Student: A tryptophan sits just before the first active-site cysteine of this bacterial thioredoxin. How does our nanobody meet it?

Target: MVHHDKGIAEVTGSDFDQVVLASKVPVLVDFWAEWCGPCRMVHPILEQIAGKYEGKVLVAKVDVDGSGNHQLAKKYGVRSIPALFLIKDGQVVDEWVGYDDNMGETLAAAIEKAIAEK

Starting nanobody: QVQLQESGGGLVQAGGSLRLSCAGSGRLSSFSVVAWFRQAPGKEREFVSSIYMGTGSTVYRDSVKGRFTIARDNAANAVYLQMNSLKPEDTAVYYCAAIEKGGFGKYWGQGTQVTVSS

Here is the predicted structure of the unmutated complex.
């Protein structure tokens, strides 16, 4: 069972393949931790995206401190957070590291492109 | 390999103050982040506060913001958590963690007990 927080799926290493890789829509994945100041600035942006693209994009977050989640972060080469990946049909199509003030616009543009491509 | 040791815990009346110290066998400034976590009986360990060793930037759990102050002293090779206006709900074992640069690996201390009586 996948828990949702304000339209964002909480995903772990144990359900990542089923929730993210098998998804019928693009998935925006956020790797984060509570000790990470910039990560906290990303979350409101993700909530807005989840609302705007409901049914067209799945937004997921992975707490790197969660049980079994370090291995998942290593698989994607995550070395600093926040780290975000746009995954479509099980493949990474875009990635970003760090927070910036234009992040919402940047992510929305990448999502629109991913939705438009077959 | 770094060993961390917390000190400064004890029994205090509600409204009182304690200062926790985290000392390392190696240079704490060589880590990206030093953080405090706590664990109350029957509960999971939770984040309290963190400090970025390069910038000095700090993060606080909402419930301690304004009451707790994290600070670094690189000359003393220590990180402190000043805890003011303590409440019974702050009762826990407090752990220091040092987070590696370029990853999410942590070194943990053994913990120090803080008990706040009403």
């Amino acid at each position: 069972m996948v828990h949702h927080d304000k339209g964002i799926a909480e995903v772990t290493g144990s359900d990542f393949d089923q929730v993210v890789l098998a998804s019928k829509v693009p998935v925006l994945v956020d790797f984060w931790a509570e000790w990470c100041g910039p990560c906290r600035m990303v979350h409101p942006i993700l909530e807005q995206i989840a609302g705007k693209y409901e049914g067209k994009v799945l937004v997921a977050k992975v707490d790197v401190d969660g049980s079994g989640n370090h291995q998942l972060a290593k698989k994607y080469g995550v070395r600093s957070i926040p780290a975000l990946f746009l995954i479509k049909d099980g493949q990474v199509v875009d990635e970003w590291v760090g927070y910036d003030d234009n992040m919402g616009e940047t992510l929305a543009a990448a999502i629109e492109k991913a939705i438009a491509e077959k | 390999q770094v060993q961390l040791q917390e000190s400064g815990g004890g029994l205090v009346q509600a409204g009182g103050s304690l200062r926790l110290s985290c000392a390392g066998s190696g240079r704490l400034s060589s880590f990206s982040v030093v953080a405090w976590f706590r664990q109350a009986p029957g509960k999971e360990r939770e984040f309290v506060s963190s400090i970025y060793m390069g910038t000095g930037s700090t993060v606080y759990r909402d419930s301690v913001k304004g009451r707790f102050t994290i600070a670094r002293d690189n000359a003393a090779n220590a990180v402190y958590l000043q805890m003011n206006s303590l409440k019974p709900e702050d009762t826990a074992v407090y752990y220091c963690a040092a987070i590696e640069k370029g990853g999410f690996g942590k070194y943990w201390g053994q913990g120090t007990q803080v008990t706040v009586s009403s």

Tutor: Numbering each chain sequentially, that is target W35, surrounded by binder V33, F47, S50, I99 and F104. Binder Y52 hydrogen-bonds to the backbone of target G37, and binder K106 forms a salt bridge with target D65. All structures and binding effects here are computed, with no nanobody made or assayed.

Student: What does Y52F+I99Y do to the binder?

Tutor: It is predicted to bind worse. In CDR2, F52 lacks the hydroxyl, loses the bond to target G37 and rests against W35. In CDR3, Y99 adds hydrogen bonds to target W35 and D65, yet the pair falls short.

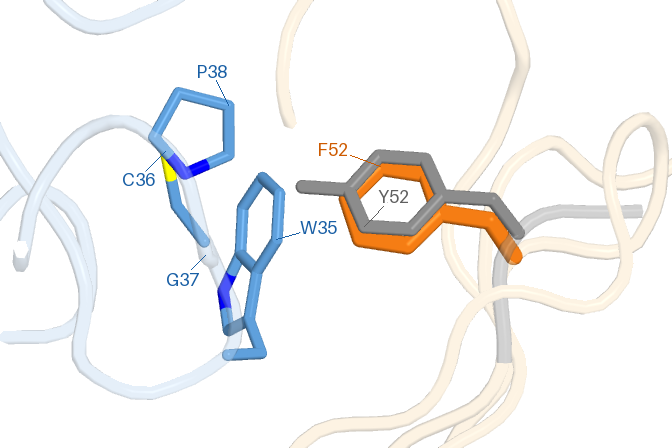
Y52F beside target W35 and G37, with the old side chain gray, the new orange and the target blue. Here and below, any dashes link polar atoms that lie close in one sampled model; the text goes by what most predictions agree on, which may be fewer bonds.

Student: And Y52F+F104K+G105D?

Tutor: This variant is predicted to be severely damaging, and no reliable pose emerges. F104, in CDR3, lay against target W35, V64, H70 and V78 through I81. A charge may suit that largely nonpolar patch poorly, though three changes share the blame.

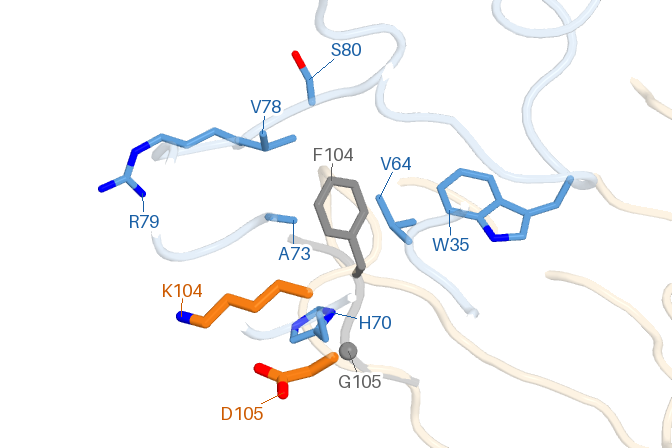
F104K+G105D near target W35, V64 and H70.

Student: What about V33P+Y52E?

Tutor: Predicted binding diminishes sharply. P33, in CDR1, still meets target W35, but E52 finds no lasting partner, the pose shifts, and binder F104 leaves target S80. Glutamate probably cannot replace tyrosine as a hydrogen-bond donor.

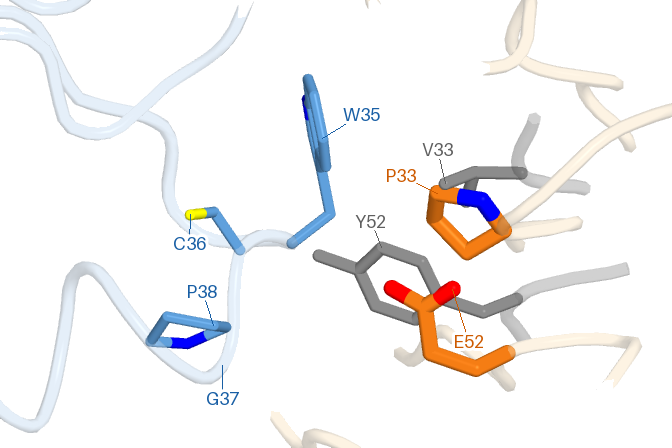
V33P+Y52E near target W35 and G37.

Student: How does K101P+G102N+G103S fare?

Tutor: It is predicted to bind better and becomes the running best. The contacts don't explain why: all three CDR3 residues only graze target R79, and position 103 loses its backbone bond there. Adding proline and replacing glycines may stiffen the loop.

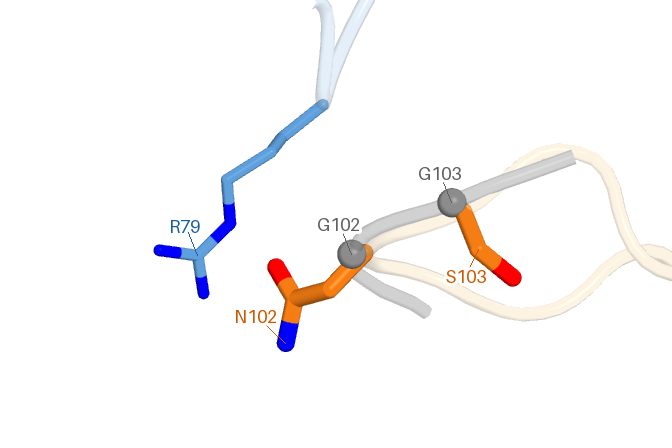
G102N+G103S beside target R79.

Student: Next, V33W+Y52H+K106R?

Tutor: That is predicted to destabilize the complex. W33 spreads from target W35 across C36, G37 and P38, and R106 keeps the salt bridge to D65, but H52 loses the G37 bond. Broader coverage apparently does not compensate.

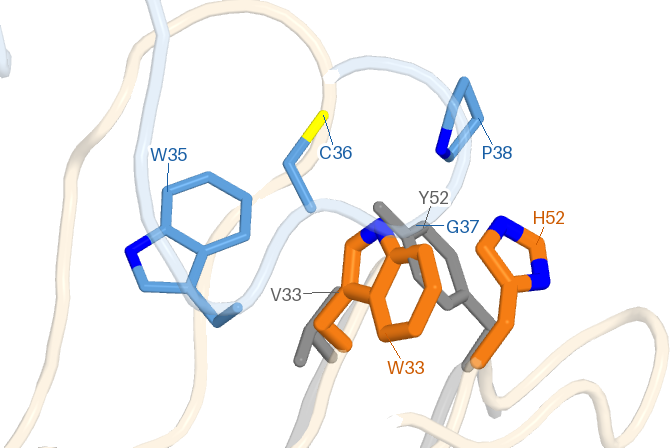
V33W+Y52H along target W35 through P38.

Student: What happens with F104V+G105D?

Tutor: The pair is predicted to boost binding, so it joins the running best. Valine covers less than phenylalanine but keeps target W35, V64 and I81. D105 hydrogen-bonds to target H70, where glycine had no stable contact, and binder S103 regains the backbone bond to target R79. The smaller side chain may let the loop settle, though neither change is isolated.

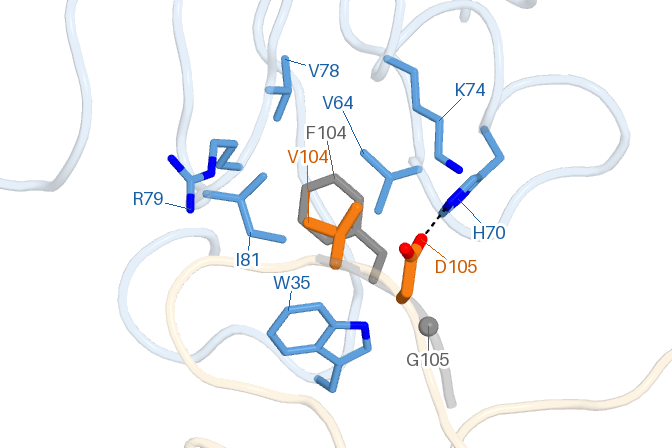
F104V+G105D among target W35, V64, H70 and I81.

Student: And I99L alone?

Tutor: It is predicted to be tolerated, with essentially no difference, and the running best keeps isoleucine. Both isomers lay similar nonpolar bulk against target W35.

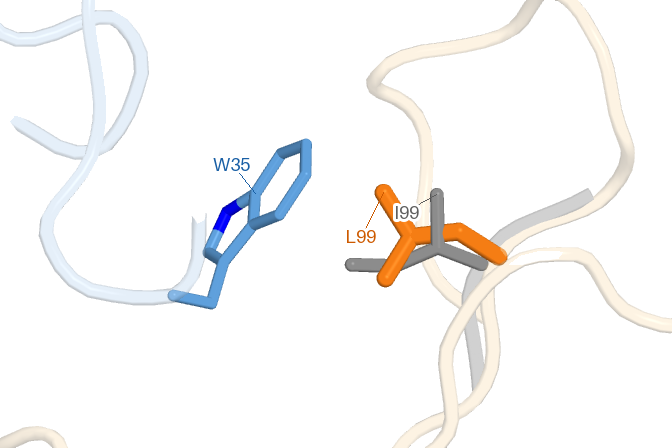
I99L beside target W35.

Student: What does E100P do?

Tutor: This change is predicted to be advantageous and is carried forward. Neither residue makes lasting contact with the target, so the interface offers no direct explanation. Proline might hold CDR3 nearer its bound shape.

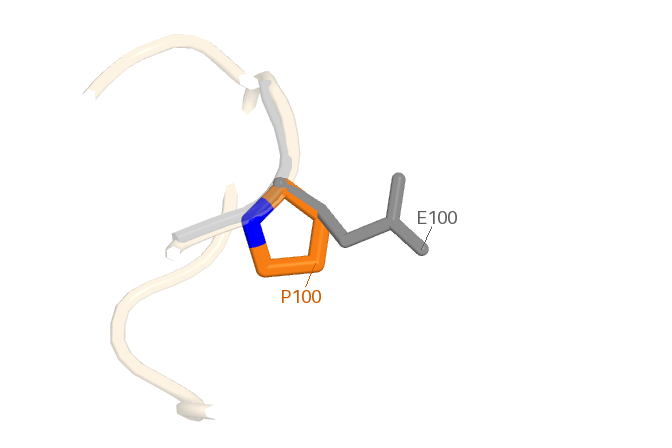
E100P, with no target residue close enough to draw.

Student: And D105P?

Tutor: It is predicted to bind far worse. The bond to target H70 disappears, binder V104 leaves target W35 and I81, and binder N102 loses the hydrogen bond it makes to target S80 in the running best. Proline here probably distorts the loop as well as removing a polar group.

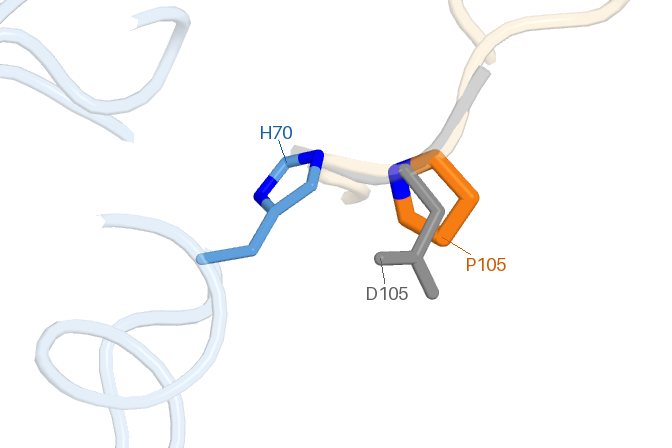
D105P near target H70.

Student: How about V59T+S103G+D105T?

Tutor: A large destabilization of the complex is predicted. T59, in CDR2, stays against target R40, and G103 keeps the backbone bond to R79. But T105 fails to hold target H70, and the bonds from binder Y52 to G37 and binder N102 to S80 vanish. Threonine may be a poor stand-in for aspartate's carboxylate.

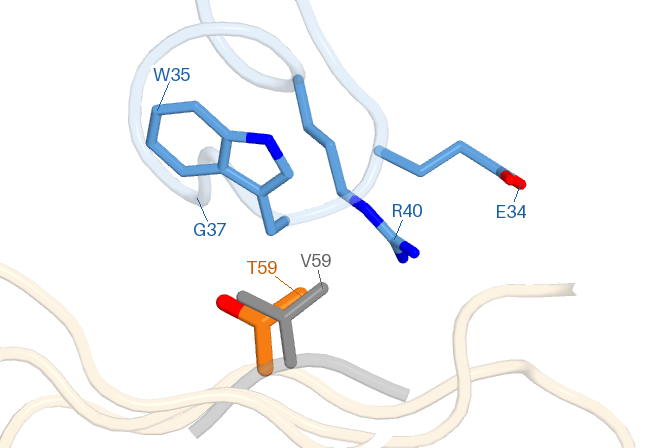
V59T near target E34, W35 and R40.

Student: What of Y52K+S103A+D105L?

Tutor: These are predicted to diminish binding greatly. K52 trades the bond to target G37 for a brush with P38, while A103 keeps the R79 bond. L105 leans on target H70 without hydrogen bonding, binder N102 releases target S80, and binder V104 leaves W35. Touching the histidine may not be enough.

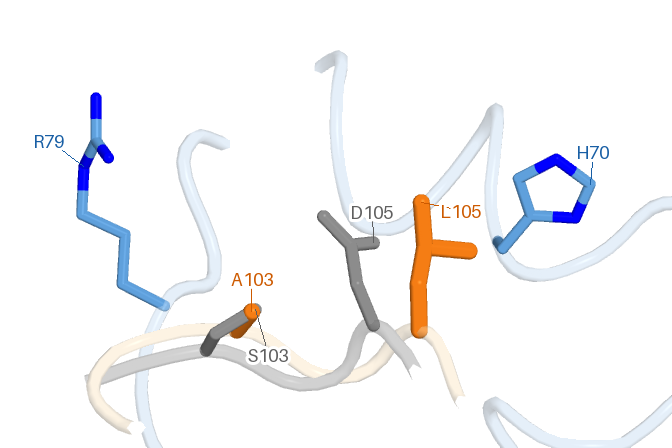
S103A+D105L beside target R79 and H70.

Student: And V33F+V59N?

Tutor: The variant is predicted to bind worse. F33 extends from target W35 to C36, N59 keeps R40 and adds a bond to the E34 backbone, and binder K106 reaches W35. Yet binder Y52 loses its bond to target G37, perhaps crowded by the new ring.

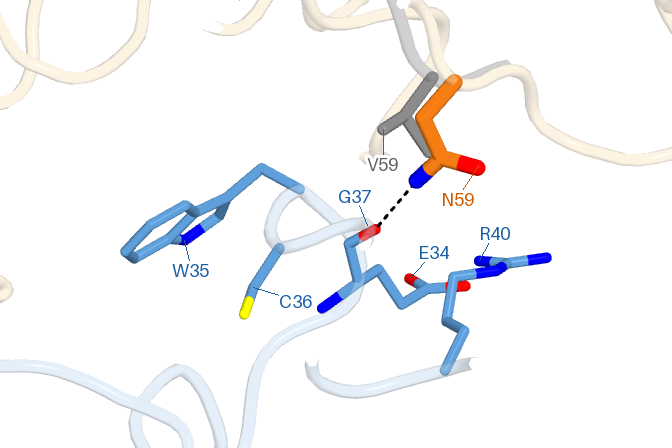
V59N beside target E34 and R40.

Student: What comes of V33I+Y52P+S103M?

Tutor: It is predicted to be highly damaging. I33 stays on target W35, and M103 reaches that ring while keeping the R79 bond. However, P52 lets go of target G37, and binder V104 loses target V64. Proline has no donor to offer, and methionine may displace its neighbor.

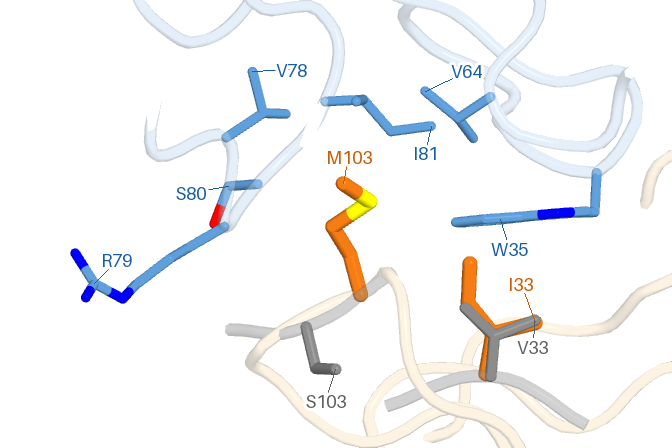
V33I+S103M near target W35, V64 and R79.

Student: How does V33L+V104P+K106S do?

Tutor: Binding is predicted to be much worse, and the nanobody cannot be placed with confidence. Both valines lay against target W35, and serine has no charge to pair with D65, but without a pose the cause is uncertain.

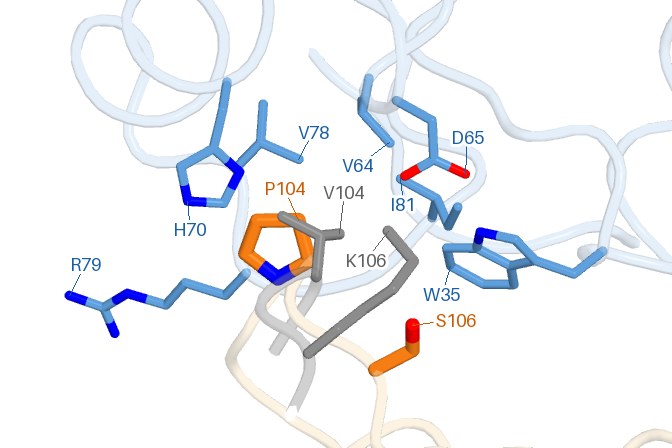
V104P+K106S near target W35, V64 and D65.

Student: And S50D+V59L+K106D?

Tutor: The trio is predicted to destabilize the complex badly. In a different pose, D50 in CDR2 gives up serine's bond to the target W35 backbone for a salt bridge with R40, and L59 covers W35, G37 and R40. D106 bonds to target Y99 and the target N102 backbone, possibly repelled by its former partner D65.

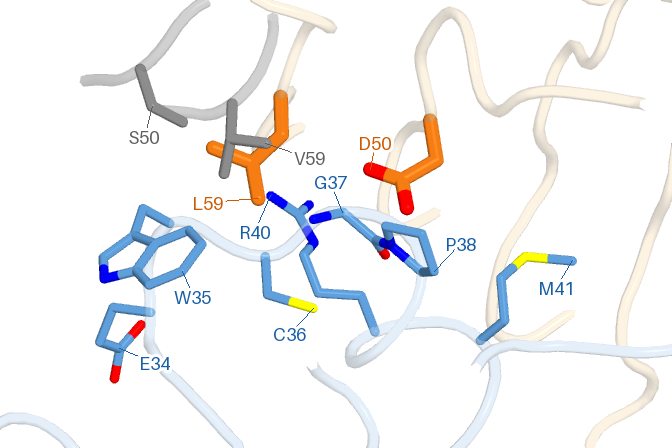
S50D+V59L near target W35, G37 and R40.

Student: What about I99T?

Tutor: It is predicted to diminish binding steeply. Threonine loses target W35, binder V104 slips off target W35 and V64, and binder N102 loses target S80, although binder D105 gains a salt bridge to target K74. Since leucine is tolerated, the position seems to need nonpolar bulk.

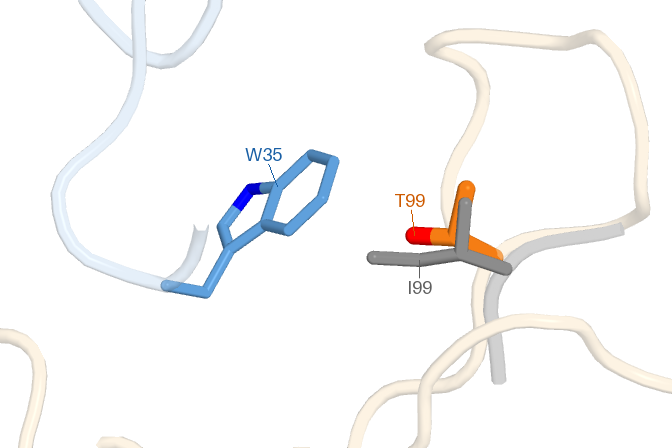
I99T beside target W35.

Student: Which design comes out best overall?

Tutor: The one carrying E100P+K101P+G102N+G103S+F104V+G105D, all in CDR3. It is predicted to bind far better than the start, with a confidently modelled interface.

Final nanobody: QVQLQESGGGLVQAGGSLRLSCAGSGRLSSFSVVAWFRQAPGKEREFVSSIYMGTGSTVYRDSVKGRFTIARDNAANAVYLQMNSLKPEDTAVYYCAAIPPNSVDKYWGQGTQVTVSS

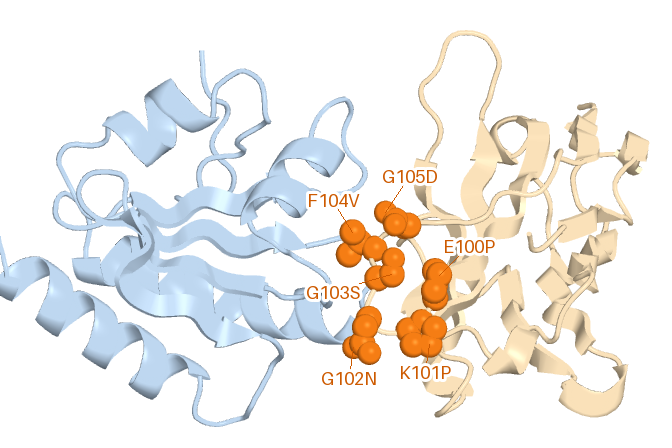
The final complex, target pale blue and binder pale orange, with side chains that differ from the start as orange spheres.

Student: So what does this target want from a binder?

Tutor: The predictions favor enclosing target W35 with binder V33, framework F47, S50, isoleucine or leucine at 99, and a compact nonpolar V104 that also reaches target V64 and I81. Around that core, they favor binder Y52 bonding to target G37, V59 against R40, N102 bonding to R79 and S80, D105 to H70, and K106 pairing with D65. Binder position 103 holds target R79 through its backbone, and prolines at binder 100 and 101 may brace the loop.

They disfavor threonine at 99 and proline at 105. From combined changes, and so less certainly, they also disfavor replacing Y52 or D105, aromatic rings at 33, lysine or proline at 104, and losing the positive charge at 106. Extra contacts that come at the cost of these anchors bring no predicted gain.